Side-chain changes in a minibinder against an Ltp-like domain

A phenylalanine in a loop of the target offered its aromatic ring to both helices of a 71-residue minibinder. That target was the putative host cell surface-exposed lipoprotein Ltp-like HTH region domain-containing protein from the Terrabacteria group, possibly just one domain of it. All structures and outcomes here came from a predictive model, and none was checked by experiment.

The target sequence: MSAFSREGLIEQLEYEGFSAADATFAVDSITVDWNVQAAKSAQDYLEMSGFSRSGLIEQLVYEGFTPAQAEYGVAAAGL

The starting binder: SMTPLEKAKALKEKMEEMYDKILEEVEEEGEEEMSDEVENELLNIMIYGQVAEVLIEKFEKEKEQAEKQQQ

Computed backbone of the complex, before any changes:
Amino acid sequence: MSAFSREGLIEQLEYEGFSAADATFAVDSITVDWNVQAAKSAQDYLEMSGFSRSGLIEQLVYEGFTPAQAEYGVAAAGL
Amino acid sequence: SMTPLEKAKALKEKMEEMYDKILEEVEEEGEEEMSDEVENELLNIMIYGQVAEVLIEKFEKEKEQAEKQQQ
């Protein structure tokens, strides 16, 4: 399993058949360090391919991370 | 055909099975140090497990409230 953003986890739960309301409620009721998730996602992308700092930030935002989380994650991964 | 409660319970059982399988593999290899890949997998299992618990609790409370309204 790969690291999830908040939005990505909600979408995955909807794919598994939970309603949007139930998926959102559950994800917003748990404790997750989304910065850590962004860092793990950034590391995964760098293992597959080279990225500029701005390019990787854009990729993480596309995955559903906030800009602040994406910036944190990319910096934590060494860019 | 599964109810939302049944789906949430199935998710929890799946996470427990995945957790047990990882521990069995670590024990068989005799490793005291876990790789980054294993650590990431355990973190995701913990996240999904928390989601499943929240959903189970929510749906069980709704079921109990519905049963009281029928009395």

The phenylalanine was the target's Phe18, met by Lys7 and Ala8 from the binder's first helix and by Leu55 and Phe59 from its second. The second helix made most of the interface. It ran from the target's Lys40, past the amino terminus and a hydrophobic patch around Leu13 and Ile30, to Asp22. Each mutant was built on the best design so far, called the reference, and compared with it.

1. Glu41Asp, in the second helix, left the binder about as likely to bind as before, by the model. The glutamate had only grazed the target's Met1, whereas the shorter aspartate formed a hydrogen bond to its backbone. That bond brought no evident advantage, and the starting design remained the reference.

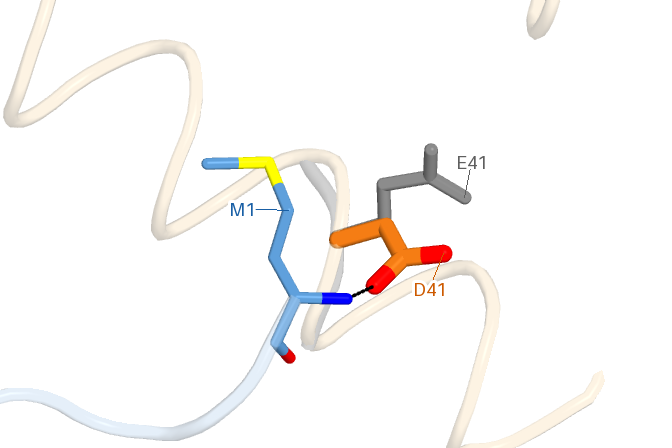
Glu41Asp beside the target's Met1, with the old side chain in gray, the new one in orange and the target in blue. Dashes in these pictures mark polar contacts in a single prediction; the discussion ignores those that don't recur across predictions.

2. Glu41Met also made no real difference to the predicted chance of binding. Methionine removed the charge and found no lasting partner, giving up even the light touch on the target's Met1. The position apparently did not need an acid, and the change was set aside.

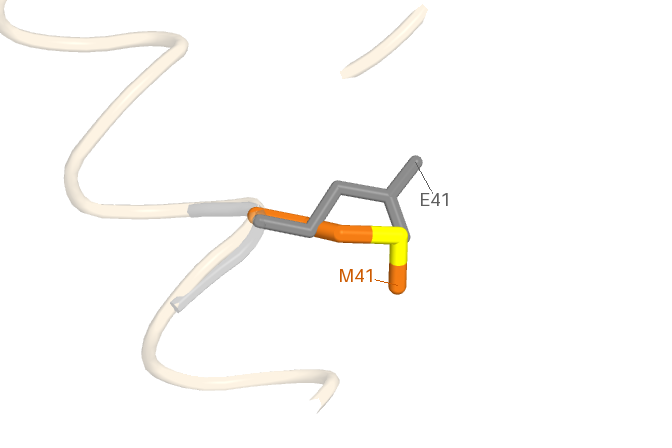
Glu41Met, with no target residue near enough to be drawn.

3. With Lys7Leu/Leu11Arg/Asn44Gln/Phe59His, the model found binding about equally likely, so the reference stood. In the first helix, Leu7 lost the lysine's hydrogen bond to the backbone of the target's Gly17, though both it and Arg11 lay against the target's Phe18. In the second, Gln44 exchanged bonds to the target's Met1 and Ser2 backbone for one to Gln37, while His59 traded packing against the target's Phe18 and Asp22 for a hydrogen bond to Asp22. Gains and losses may have cancelled.

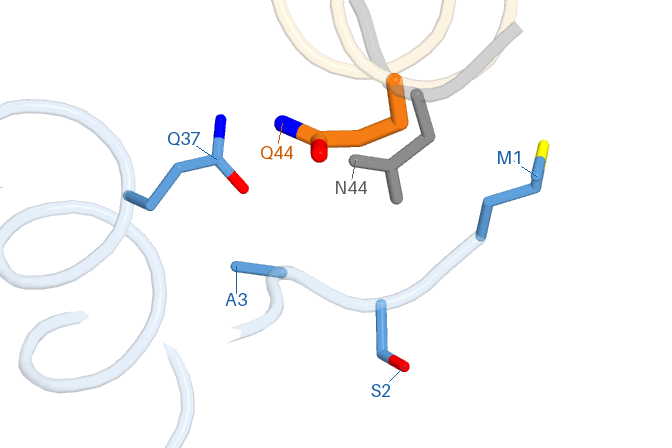
Asn44Gln among the target's Met1, Ser2, Ala3 and Gln37.

4. Val51Ala made the binder more likely to bind, by the model, and became the new reference. From the middle of the second helix, valine had pressed against the target's Leu13 and Ile30; alanine only brushed those residues and Ala26. The binder's Tyr48 gained contact with the target's Gln12 and lost it with Phe4, while the binder's Lys7 lost its hydrogen bond and Gln50 eased off the target's Ile30. Added contact was therefore hardly the explanation. Perhaps the branched valine had been too bulky here, and alanine, which also favors a helix, let the surfaces settle together.

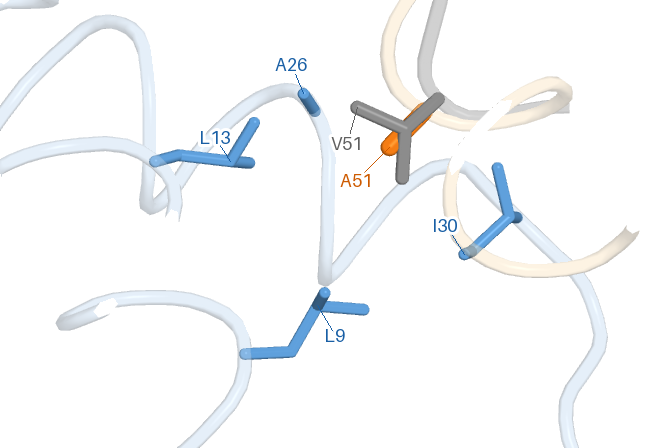
Val51Ala facing the target's Leu9, Leu13, Ala26 and Ile30.

5. Lys58Arg, farther along the second helix, neither raised nor lowered the modelled likelihood of binding and was not kept. Like lysine, arginine formed a salt bridge with the target's Asp22 and rested against Phe25. Either long, positive side chain seemed able to serve an acid and a ring together.

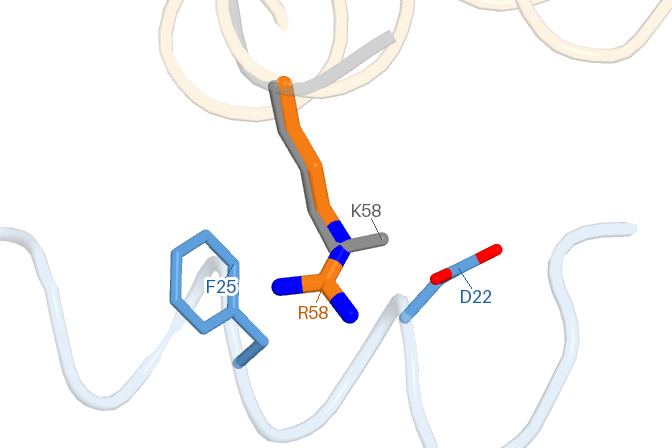
Lys58Arg with the target's Asp22 and Phe25.

6. The mutant Pro4Trp/Lys7Met/Ala51Tyr/Leu55Phe was far less likely to bind, by the model, and was dropped. It could not be placed reliably on the target, so its contacts were unknown. In the reference, Pro4, Lys7 and Leu55 had all bordered the target's Phe18, and Ala51 had faced the hydrophobic patch. Crowding by the new aromatic rings was a plausible cause, particularly where alanine had outdone valine, but no single change could be blamed.

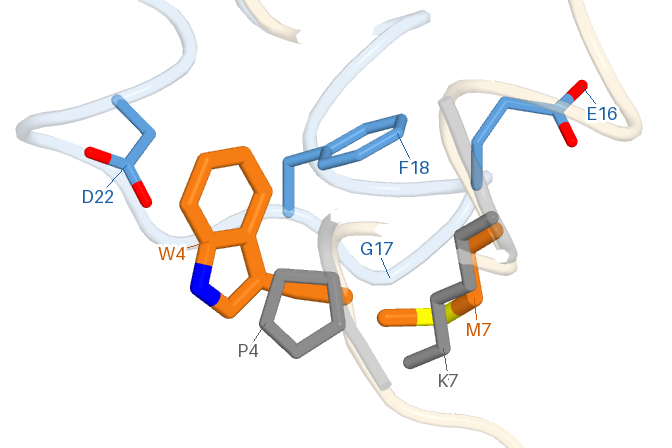
Lys7Met and Pro4Trp, with the mutant laid onto the reference's pose, near the target's Glu16, Gly17, Phe18 and Asp22.

7. Ala8Leu/Leu11Glu/Asn40Gln/Gln50Asn lowered the predicted chance of binding, and the reference stayed. Leu8 still met the target's Phe18, but Glu11 lost the leucine's light contact with the target's Leu13, Glu16 and Phe18. Gln40 lay against the target's Lys40 without the asparagine's hydrogen bond, and Asn50 leaned on the target's Ile30. Among other shifts, the binder's Tyr48 drew away from the target's Leu9 and Gln12. The lost bond, or an acid placed near the target's Glu16, may have contributed, though neither was tested alone.

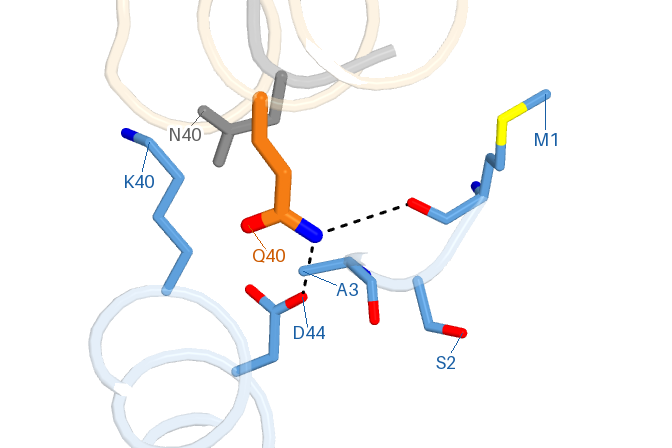
Asn40Gln with the target's Lys40, Asp44, Met1, Ser2 and Ala3.

8. Gln70Asn left the prediction essentially where it was and was not carried forward. This position lay at the far end of the second helix, where neither the longer amide nor the shorter one engaged the target.

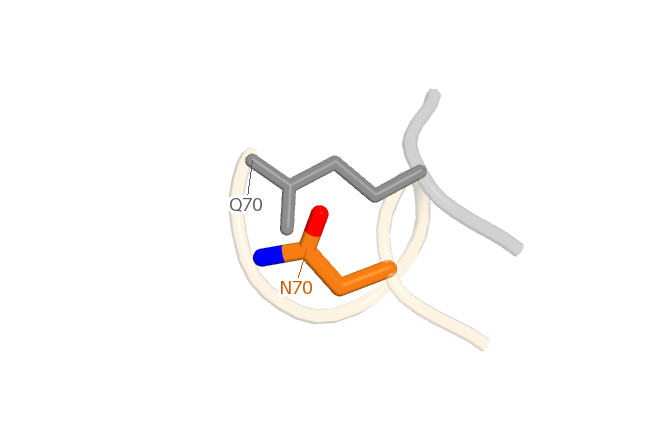
Gln70Asn, with no target residue within drawing distance.

9. After Asp20Asn, in the first helix, binding was about as likely as for the reference, by the model. Neither residue held any consistent contact with the target, which probably explained why removing the negative charge mattered so little. Aspartate was retained.

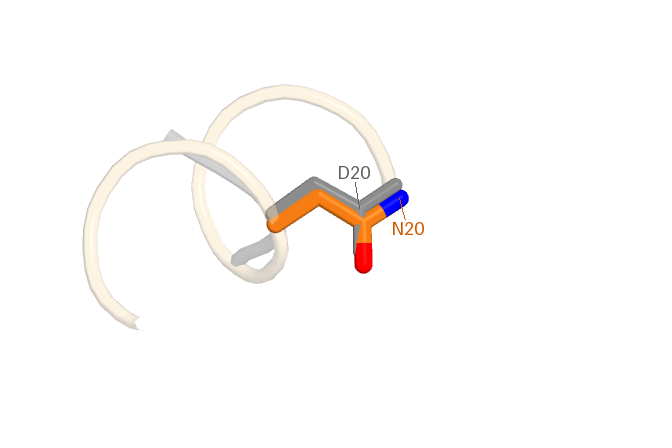
Asp20Asn, shown without target residues because none lay close by.

10. Lys7Asn came out level with the reference in predicted binding. Asparagine preserved the contact with the target's Phe18 and added a hydrogen bond to the backbone of Glu16, while the binder's Met15 reached the target's Met1. The loop thus seemed to accept a short, neutral neighbor as readily as a long, charged one, and lysine stayed.

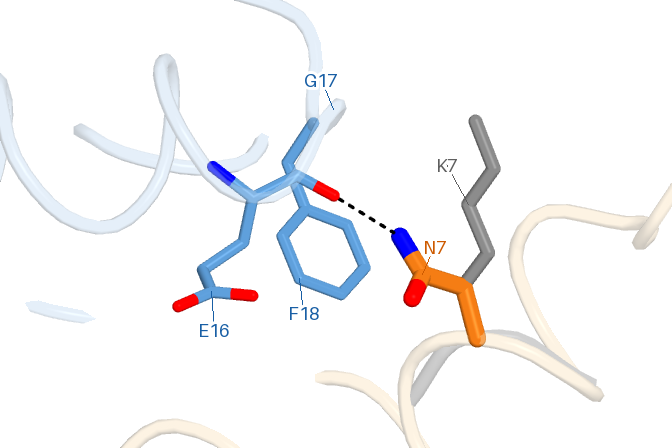
Lys7Asn alongside the target's Glu16, Gly17 and Phe18.

11. Asn44Gln, now on its own, was no more or less likely to bind, by the model. Asparagine had hydrogen-bonded to the backbone of the target's Met1 and Ser2 and touched Met1 and Phe4. Glutamine, one carbon longer, lay along the target's Met1, Ser2 and Ala3 and bonded to Gln37 instead. One polar arrangement appeared to substitute for another, and the reference was unchanged.

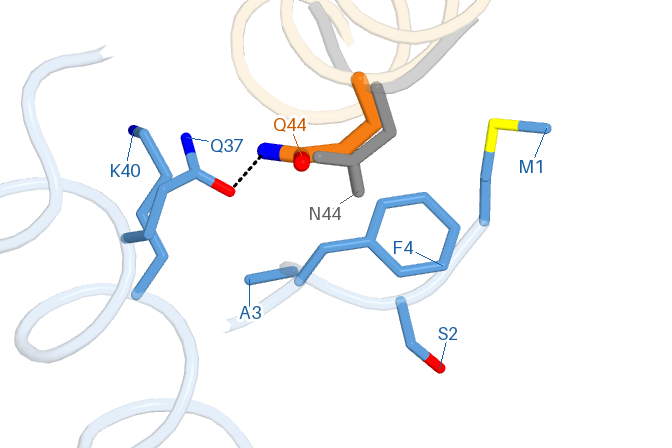
Asn44Gln with the target's Met1 through Phe4, Gln37 and Lys40.

12. For Lys7Ile/Leu11Val/Ile47Val/Tyr48Trp, the computed prospect of binding hardly moved. Ile7 and Val47 maintained contact with the target's Phe18 and Val32, respectively, and Val11 met the target's Glu16. Trp48 kept the tyrosine's hydrogen bond to that glutamate and its contacts with the target's Leu9 and Gln12, losing Leu13 but reaching Met1 and Phe4. The binder's Asn44 also gained hydrogen bonds. In this company, another ring with a hydrogen-bond donor seemed a workable replacement for tyrosine, but none of the changes was adopted.

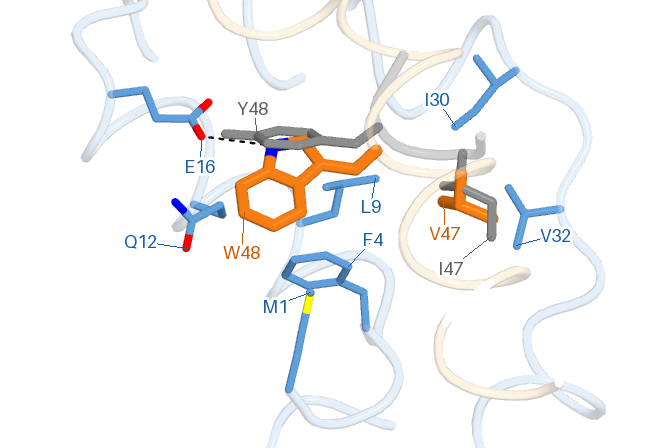
Tyr48Trp and Ile47Val against the target's Met1, Phe4, Leu9, Gln12, Glu16, Ile30 and Val32.

13. Pro4Lys/Glu37Asp/Gln50Asn/Phe59Tyr was more likely to bind, by the model, and all four changes joined Ala51 in the reference. Tyr59 preserved the ring's contacts with the target's Phe18 and Asp22 and added a hydrogen bond to Asp22, which its hydroxyl made possible. Lys4 only skimmed those same residues, and Asn50 remained at the fringe of the target's Ile30. Asp37 came near the target's Glu47, normally an unfavorable pairing of charges. Elsewhere, the binder's Met15 and Tyr48 gained contact with the target's Met1, and Asn44 bonded to the target's Gln37 while leaving Phe4. The tyrosine offered an appealing explanation, but the gain could be credited only to the group.

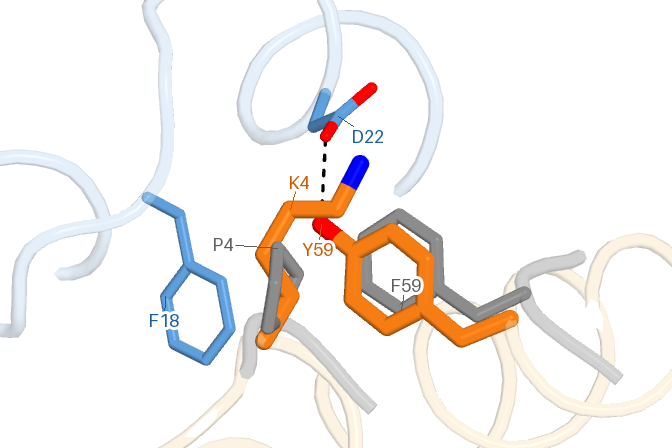
Phe59Tyr and Pro4Lys around the target's Phe18 and Asp22.

14. Lys58Arg, tried on this new reference, again made no appreciable difference to predicted binding. The salt bridge to the target's Asp22 and the contact with Phe25 both survived. Even in a design whose Tyr59 shared that aspartate, arginine offered nothing extra, so lysine remained.

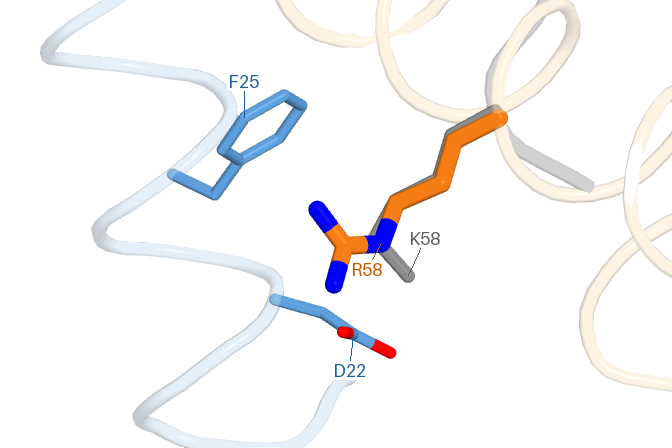
Lys58Arg next to the target's Asp22 and Phe25.

15. The model judged Ala51Phe less likely to bind, and alanine was kept. Where the methyl group had made only glancing contact, the ring pressed into the target's Leu9, Ala26, Val27 and Ile30. Meanwhile, the binder's Leu43 lost the target's Lys40, and Tyr48 lost both its contact with the target's Phe4 and its hydrogen bond to Gln12. Bulk here probably disturbed the seating of the helix, a reading consistent with the results for valine and for the mutant containing Tyr51.

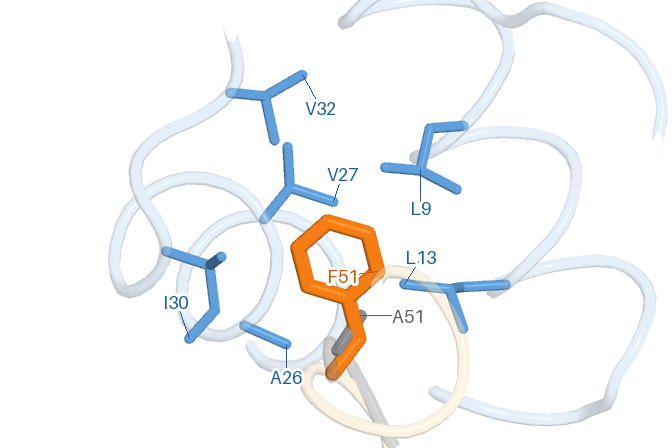
Ala51Phe amid the target's Leu9, Leu13, Ala26, Val27, Ile30 and Val32.

16. Val54Leu/Leu55Phe/Lys58Asp/Tyr59Phe sharply reduced the modelled likelihood of binding and was discarded. No dependable arrangement of the complex emerged, leaving only the old contacts as clues. These positions had covered the target's Phe18, Asp22, Phe25, Ala26 and Ser29. Asp58 replaced the positive partner of the target's Asp22 with another acid, and Phe59 removed the hydroxyl bonded to it. Those losses, perhaps compounded by larger side chains at binder positions 54 and 55, could have undone this end of the interface.

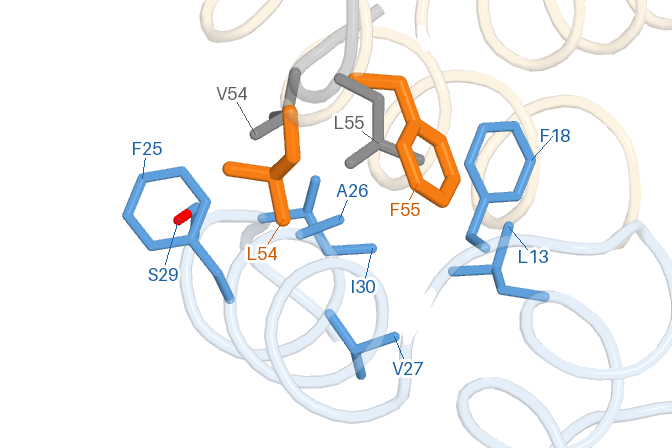
Leu55Phe and Val54Leu, with the mutant laid onto the reference's pose, near target residues including Leu13, Phe18, Phe25, Ala26 and Ser29.

17. With Lys4Leu/Ala8Pro/Leu11Phe/Glu41Pro, binding became far less likely, by the model, and the reference held. Leu4 just reached the target's Gly17, Pro8 still met Phe18, and Phe11 lay against the target's Glu16. Pro41 lost the hydrogen bond that glutamate now made to the backbone of the target's Met1. The binder's Met15 also left Met1, and its Asn44 and Tyr48 lost their bonds to the target's Gln37 and Glu16, respectively. Proline lacks the backbone hydrogen that helices rely on, so putting one in each helix may have distorted the binding face.

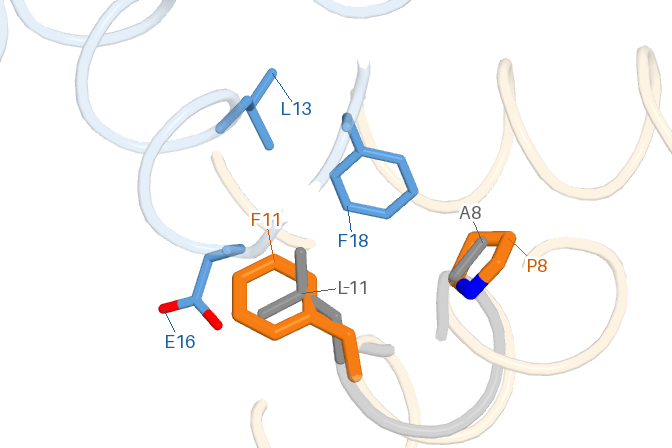
Leu11Phe and Ala8Pro beside the target's Leu13, Glu16 and Phe18.

18. Glu41Lys was about as likely to bind as the reference, by the model, and was not taken up. Lysine reversed the charge and reduced the hydrogen bond with the target's Met1 to a faint touch. That bond thus looked dispensable, and its loss alone was unlikely to explain the previous mutant.

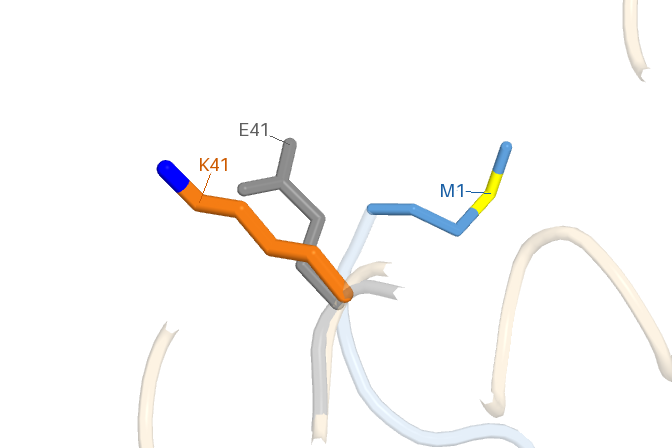
Glu41Lys near the target's Met1.

19. Val54Ile produced no clear shift in predicted binding, and valine stayed. Both branched side chains sat against the target's Phe25, Ala26 and Ser29. This surface apparently had room for an extra carbon but gave no reward for it.

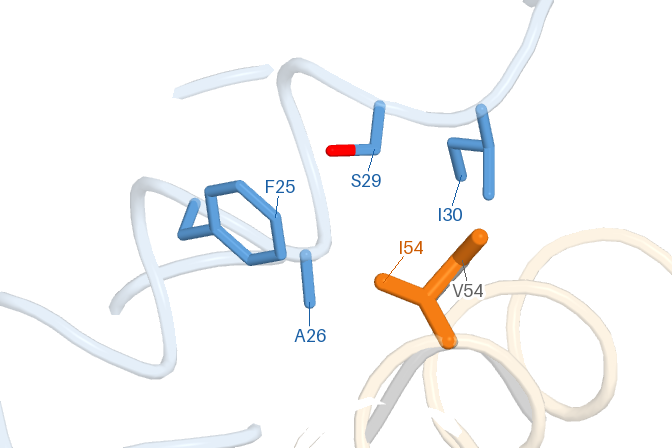
Val54Ile facing the target's Phe25, Ala26, Ser29 and Ile30.

The best design overall was mutant 13, which differed from the start by Pro4Lys/Glu37Asp/Gln50Asn/Val51Ala/Phe59Tyr. By the model, it was far more likely to bind than the starting binder, and its interface was predicted with confidence.

The final sequence: SMTKLEKAKALKEKMEEMYDKILEEVEEEGEEEMSDDVENELLNIMIYGNAAEVLIEKYEKEKEQAEKQQQ

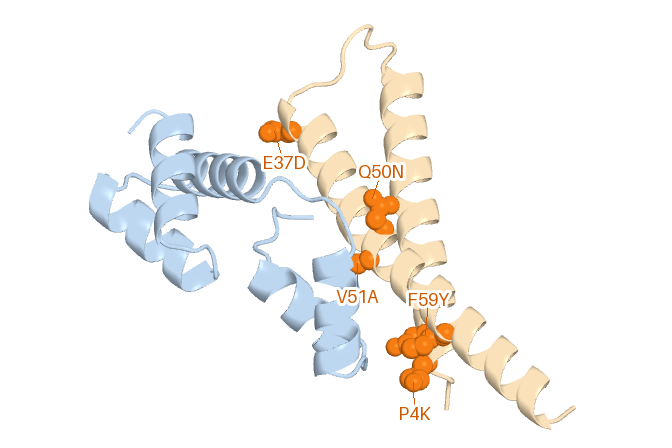
The whole final complex, with the target in pale blue, the binder in pale orange and the side chains that differ from the start as orange spheres.

Taken together, the predictions favored a second helix with a small residue at its center and larger ones on either side. Alanine did best at binder position 51, opposite the target's Leu13, Ala26 and Ile30. Position 48 suited an aromatic hydrogen-bond donor that could cover the target's Leu9 and reach Glu16. Amides at binder positions 40 and 44 supplied bonds to the target's Lys40, Gln37 and amino-terminal backbone, with the binder's Leu43 and Ile47 providing nonpolar contact nearby.

At the other end, the favored design had aliphatic side chains at positions 54 and 55, a long positive one at 58 for the target's Asp22 and Phe25, and tyrosine at 59, although that tyrosine was never tested alone. The binder's Lys7 and Ala8 completed the enclosure of the target's Phe18. Binder positions 7 and 41 tolerated varied chemistry, and conservative changes at 20 and 70 had no evident effect. The predictions argued against bulk at position 51 and, on the less direct evidence of combined changes, against prolines within the helices, phenylalanine at 55, and depriving the target's Asp22 of its partners. Extra contacts alone did not reliably improve predicted binding.